User: How can a nanobody grip a site where charged and polar helix residues lie beside greasy strand residues? My target is an acylphosphatase from the Parcubacteria group.

Target: MITAEFDVHGRVQGVSLRAMIQEQATQKGLTGYVKNTSEGSVRVVCQGDPDAINALSAWLKSNPGSSHIDDVTVSQLDTNMQYSHFTTLYS

Starting nanobody: QVQLQESGGGLVQPGGSLRLSCAASGSISGIAAMGWYRQAPGKQREQVATIFRSGYIDYADSVKGRFTISRDNAKNTVYLQMNSLKPEDTAVYYCNAELARGVFPDSESWGQGTQVTVSS

Predicted complex (target, then binder):
Amino acid sequence: MITAEFDVHGRVQGVSLRAMIQEQATQKGLTGYVKNTSEGSVRVVCQGDPDAINALSAWLKSNPGSSHIDDVTVSQLDTNMQYSHFTTLYS
Amino acid sequence: QVQLQESGGGLVQPGGSLRLSCAASGSISGIAAMGWYRQAPGKQREQVATIFRSGYIDYADSVKGRFTISRDNAKNTVYLQMNSLKPEDTAVYYCNAELARGVFPDSESWGQGTQVTVSS
């Protein structure tokens, strides 16, 4: 189990992307959260199987729904907090 | 430097089946995942199915229950069994390999594509 952070840039806010990410992450067995940032991007923090995390990244790059993804930056975080669910944060 | 060779495309009636193959050669030790994407005319390329080195499998929602991805490690080959084919499955299918030196993929290779046509 690892913890990863995605920084998702593009036309990503106001297009229901957070709801789609929550559904996909939950289906892939990932926990964590997704939120809009004040800079207009979407931040994802997810925990689980590295392969499931990489599958979520690949899905994001397919421009889900009405979104248009310009860039997805991924990095590993320390696993010092455990999430029991995958949730959408509104602030 | 990974080379991917697809085969198995063709013309099939609705409800029919096809099996695609993708053989990997070259510097294959870095392959973290292999899979299939498809692109229909006028549409964006979309993921169909991916199998990871660990055996984790991810499917697009549109193909779950109808398509099965599998791997033969001895041949460095992945297969896509496509059942219950629909006209909407008509596309060029591309094999993809993701390569990683660490935890996350850092490059990829693509095959030349194979045409699948489901005529109604």

Advisor: It has to cover the nonpolar atoms while giving partners to any polar groups it buries. All structures and binding outcomes here are computed predictions, not measurements. Residues are numbered sequentially along each chain, without an antibody scheme, and each mutant is compared with the parent sequence, the best design so far.

User: Evaluate Y56L+F104S: better binder, worse binder, or equivalent?

Advisor: A far worse binder, by prediction. In the parent, CDR2's Tyr56 rests against the target's helical Asp51 and Ala52, while CDR3's Phe104 covers target strand residues Ile2, Ala4, Val74, Ser75 and Gln76. Without both rings no reliable complex emerges, though neither change can be blamed individually.

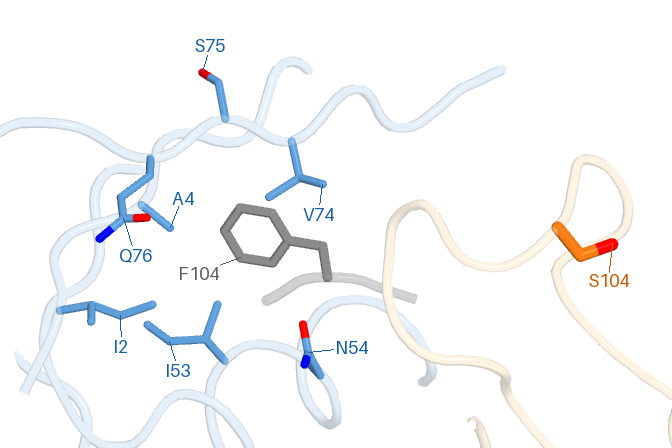
F104S, overlaid on the parent's pose, near target Ile2, Ala4 and Val74, with the old side chain gray, the new one orange and target residues blue. Dashes in these pictures mark polar contacts in a single prediction; the text counts only contacts that most of the models share.

User: Does F104V alone make a weaker binder?

Advisor: Yes, a much weaker one is predicted, with no dependable docking. Valine is hydrophobic too, but probably too short to cover the strand patch as phenylalanine does.

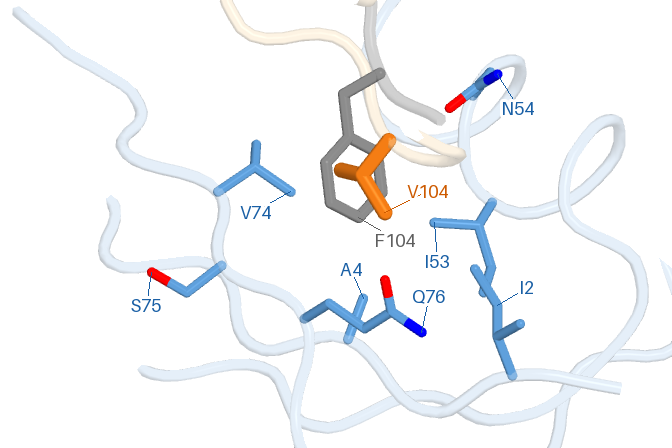
F104V beside target Ile2, Ala4 and Val74.

User: Would you expect E98A+P105L to loosen the hold?

Advisor: No, the modelled hold tightens. In CDR3, Glu98 only grazes target Ala58, and Ala98 has no persistent contact. Leu105 keeps proline's contact with target Asn54 and adds a backbone hydrogen bond to it, plausibly through the amide NH that proline lacks. Framework Gln44 loses its hydrogen bond to target Asn63. The credit cannot be divided, and both changes enter the parent sequence.

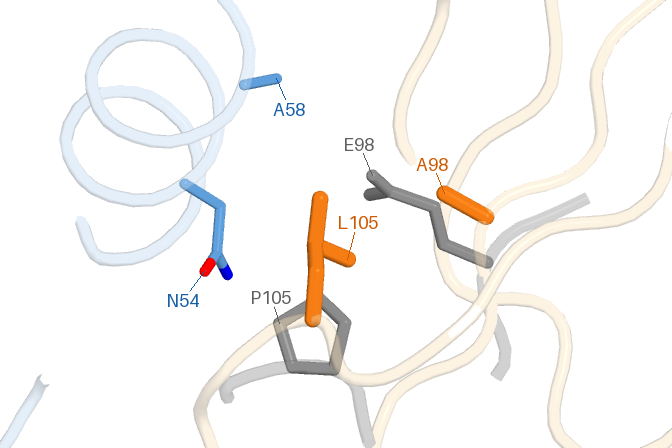
P105L and E98A with target Asn54 and Ala58.

User: Is binding lower or higher after F52L+V103I?

Advisor: Far lower in the prediction, which finds no convincing complex. The parent's Phe52, in CDR2, lies against target Asp51, Asn54 and Ala55, and its Val103, in CDR3, makes a backbone hydrogen bond to that same Asn54. Isoleucine could in principle keep that bond, so the contacts leave the cause open.

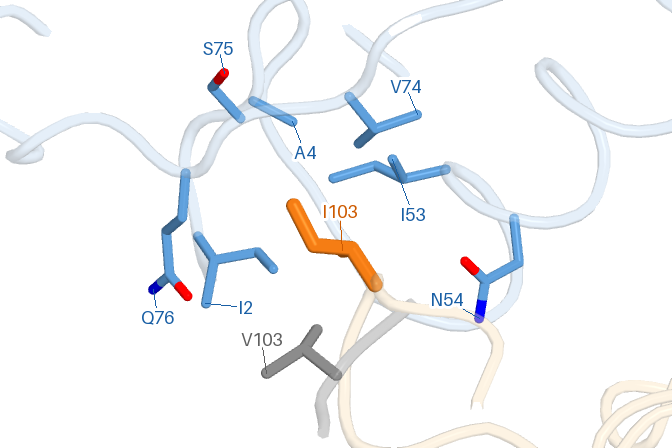
V103I with target Ile2, Ile53 and Asn54.

User: How does D58Q+V103N rate: better, worse, or equivalent?

Advisor: Worse, as computed. CDR2's Asp58 forms a salt bridge with target Lys28, whereas neutral Gln58 offers it a hydrogen bond and touches target Ala55. The binder's Asn103 keeps the backbone bond to target Asn54, meets target Ile2 and hydrogen-bonds to target Gln76. These additions may not repay the lost charge pair, or asparagine may be costly to bury.

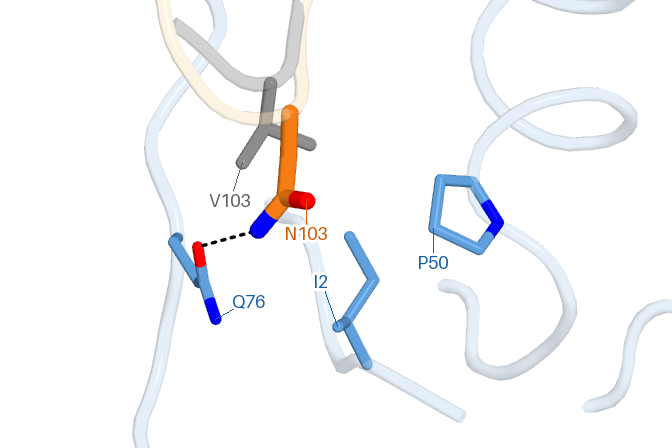
V103N among target Ile2, Pro50 and Gln76.

User: Can you tell me whether F104R weakens binding?

Advisor: Yes, the predicted loss is large, and the binder finds no settled position. Arginine has length, but brings a charge to the largely nonpolar patch under Phe104, probably a poor exchange.

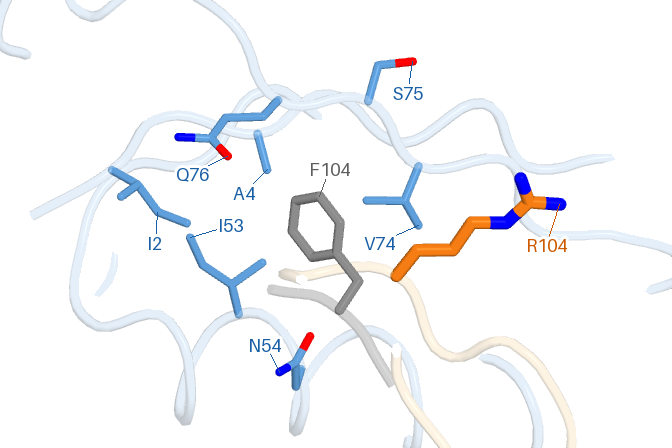
F104R facing target Ile2, Ala4 and Val74.

User: Should Y56G loosen the grip?

Advisor: Yes, the modelled grip loosens drastically, leaving no trustworthy pose. Glycine removes the whole side chain covering target Asp51 and Ala52, and may also make CDR2 floppier.

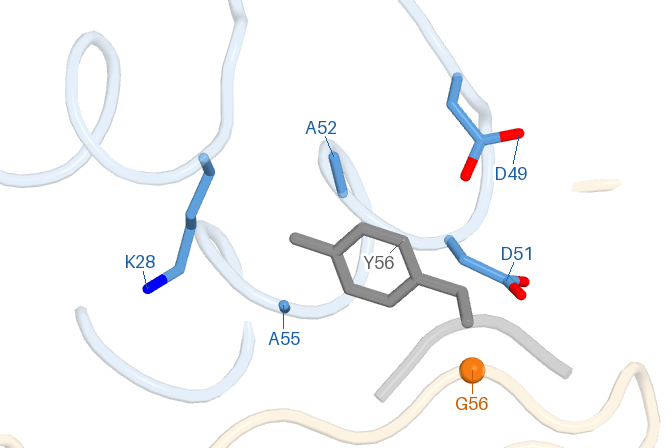
Y56G near target Asp51, Ala52 and Ala55.

User: Does binding go down or up with Y56L+F104V?

Advisor: Far down, according to the prediction. Smaller aliphatic groups replace the rings on the target's helix and strands, and no credible complex forms. F104V is already damaging alone, so this says little about leucine.

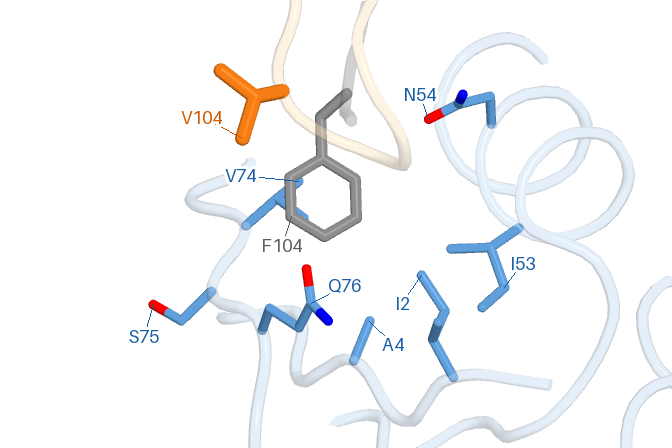
F104V against target Ile2, Ala4 and Val74.

User: Evaluate F52N+F104M: better, worse, or equivalent?

Advisor: Far worse in the model, with the binding position unresolved. Asparagine puts a small polar group where Phe52 meets the target helix, and methionine puts a flexible chain where Phe104 covers the strands. Either could be responsible.

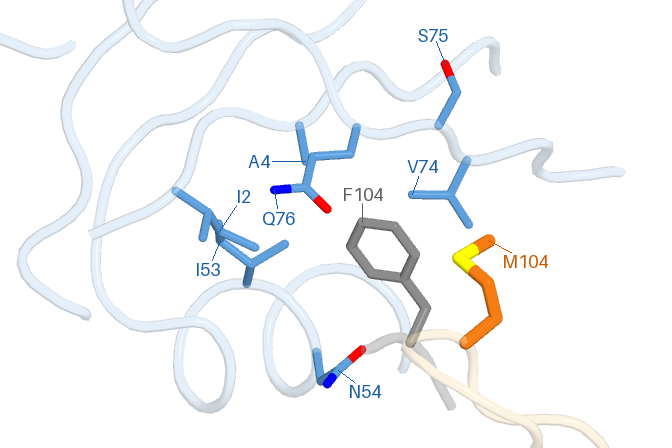
F104M, overlaid on the parent's pose, near target Ile2, Ala4 and Val74.

User: I wonder whether L105I makes a weaker binder.

Advisor: Not weaker, just about equivalent by prediction. Isoleucine keeps both the side-chain contact and the backbone hydrogen bond with target Asn54, suggesting that branching matters little here. The parent retains Leu105.

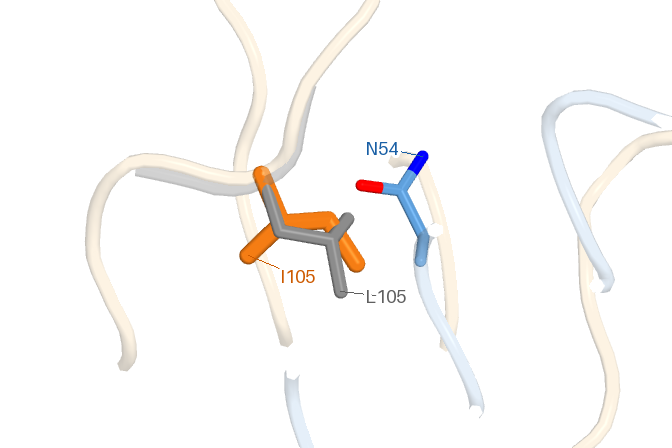
L105I next to target Asn54.

User: Would you expect G30S+F52L to loosen the hold?

Advisor: No, it is predicted to tighten. Neither glycine nor serine at CDR1 position 30 steadily touches the target. Leu52 keeps target Asp51 and Asn54 but gives up Ala55. In the framework, Tyr37 gains a hydrogen bond to the backbone of target Ala58 and contact with target Lys61, while Gln44 meets target Asn63. The binder may be reseating, though neither change is isolated. Both carry forward, and leucine's acceptance here casts suspicion on V103I in the earlier pair.

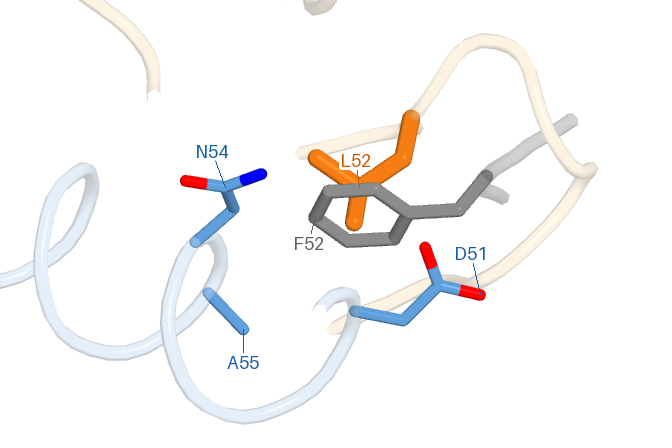
F52L with target Asp51, Asn54 and Ala55.

User: Is binding lower or higher after E108D?

Advisor: Higher, as computed. At this CDR3 position both acids lie against target Lys61 and form a salt bridge with it, so the contacts do not explain the gain. Asp108 joins the parent sequence.

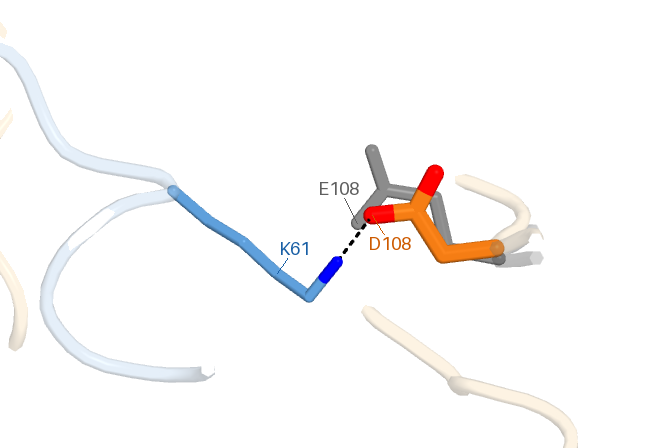
E108D beside target Lys61.

User: Is F104S on this parent better, worse, or equivalent?

Advisor: The prediction is far worse, with no reliable docking. Phe104 now also touches the target's helical Ile53, and small, polar serine presumably leaves that hydrophobic surface uncovered.

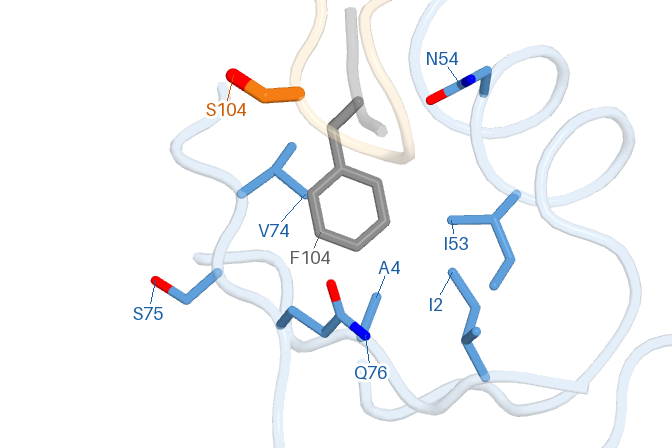
F104S with target Ile2, Ala4, Ile53 and Val74.

User: Does S54A+D108E make it a weaker binder?

Advisor: Yes, far weaker by prediction, and the complex becomes uncertain. Alanine lacks the hydroxyl through which CDR2's Ser54 can hydrogen-bond to target Asp51. D108E merely restores the previous parent, which docks with a salt bridge to target Lys61, so the missing hydroxyl is the likelier cause.

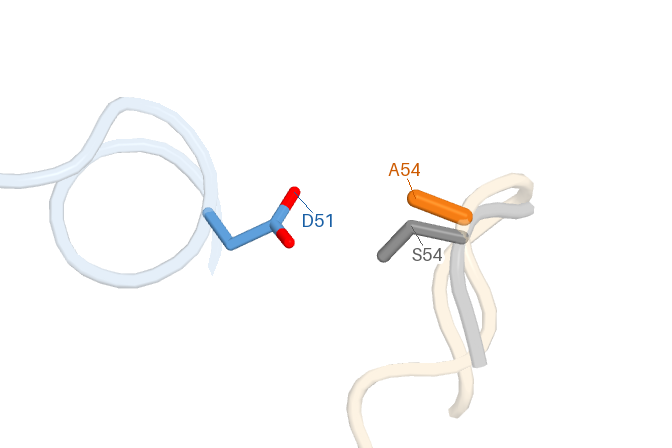
S54A, overlaid on the parent's pose, near target Asp51.

User: Would D108G loosen the hold?

Advisor: No, the modelled hold is essentially unchanged. Glycine abandons target Lys61, salt bridge included, and the binder's Val103 loses contact with target Pro50. Meanwhile its Arg101 gains a hydrogen bond to the backbone of target Val74, and its Asp58 touches target Ala55. These may compensate, or the bridge may be worth little. Asp108 stays.

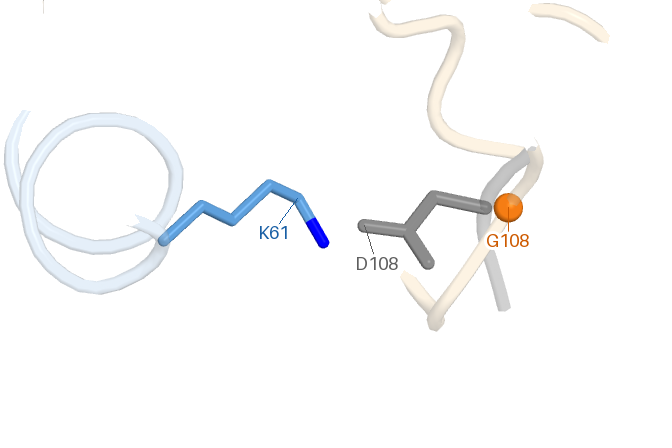
D108G near target Lys61.

User: Is binding lower or higher after A98E+L105P?

Advisor: Much lower in the prediction, with no well-defined complex. Ala98 only brushes target Lys61, whereas Leu105 both touches and hydrogen-bonds to target Asn54. Proline cannot donate a backbone hydrogen bond, which may matter, but the changes again come together. The starting design docks with both restored residues, so context evidently counts.

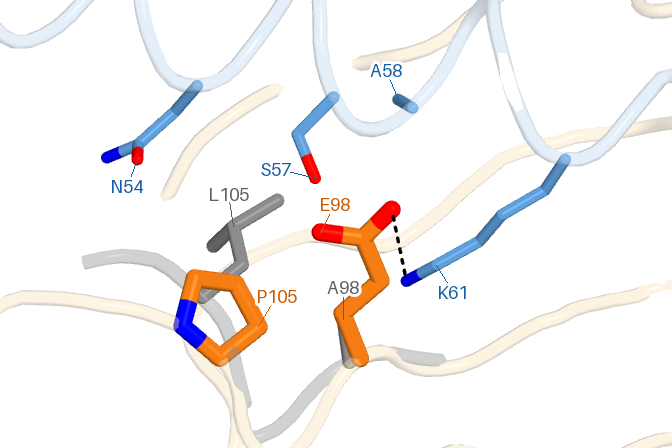
L105P and A98E with target Asn54, Ser57, Ala58 and Lys61.

User: Evaluate Y56I: better, worse, or equivalent?

Advisor: Far worse, as modelled, and without a dependable pose. Tyr56 now spans target Asp51, Ala52 and Ala55. Branched isoleucine probably cannot reproduce the ring's broad, flat contact with the helix.

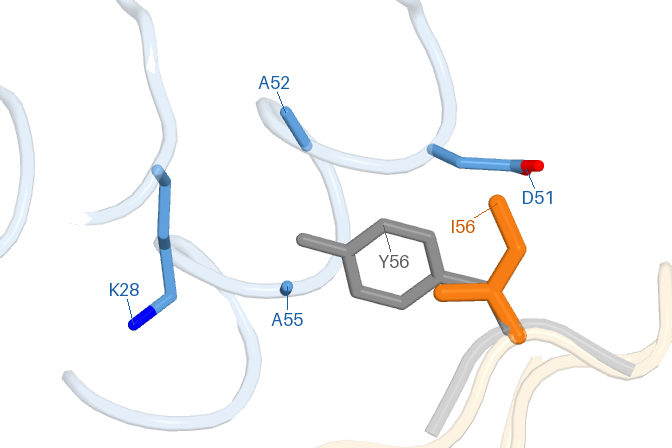
Y56I, overlaid on the parent's pose, near target Asp51, Ala52 and Ala55.

User: Might Y56P+F104I make a weaker binder?

Advisor: Yes, a far weaker one is predicted, with no convincing placement. The binder loses its aromatic contacts with both helix and strands, and proline may also distort CDR2. Their shares cannot be separated.

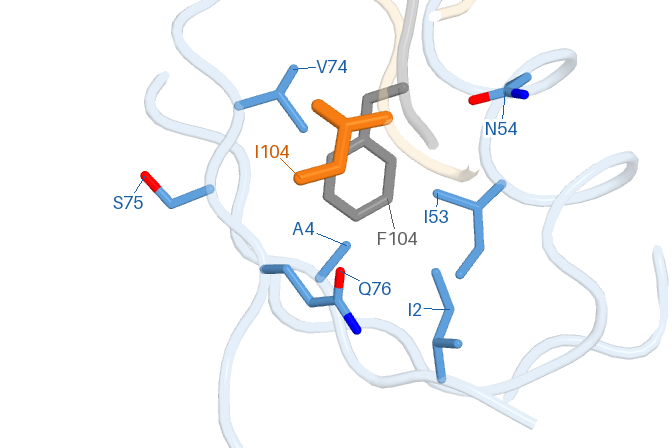
F104I with target Ile2, Ala4, Ile53 and Val74.

User: Which design comes out best overall?

Advisor: The one carrying G30S+F52L+E98A+P105L+E108D. It is predicted to bind far better than the start, with a confidently modelled interface.

Final nanobody: QVQLQESGGGLVQPGGSLRLSCAASGSISSIAAMGWYRQAPGKQREQVATILRSGYIDYADSVKGRFTISRDNAKNTVYLQMNSLKPEDTAVYYCNAALARGVFLDSDSWGQGTQVTVSS

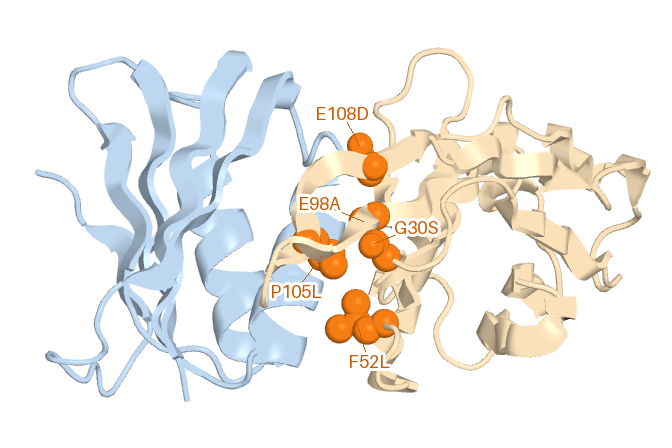
The whole final complex, with the target pale blue, the binder pale orange and side chains that differ from the start as orange spheres.

User: What does this target want from a binder?

Advisor: The predictions favor two aromatic anchors: Phe104 on the target's hydrophobic patch around Ile2, Ala4, Ile53 and Val74, and Tyr56 along its helix at Asp51, Ala52 and Ala55. Every mutant replacing either fares far worse, although other aromatics are untested.

Around these, they favor Ser54's hydroxyl for target Asp51, and leucine or isoleucine at binder position 105, with a backbone free to bond to target Asn54. Paired changes give more tentative support to the binder's Ala98, Leu52 and Val103, and to an acidic Asp58 opposite target Lys28. At binder position 108, aspartate beats glutamate, yet glycine does about as well, so the bridge to target Lys61 looks optional.

They argue against nonaromatic replacements for the anchors, stripping Ser54's hydroxyl, and restoring Glu98 and Pro105 together. Extra hydrogen bonds alone do not guarantee better predicted binding.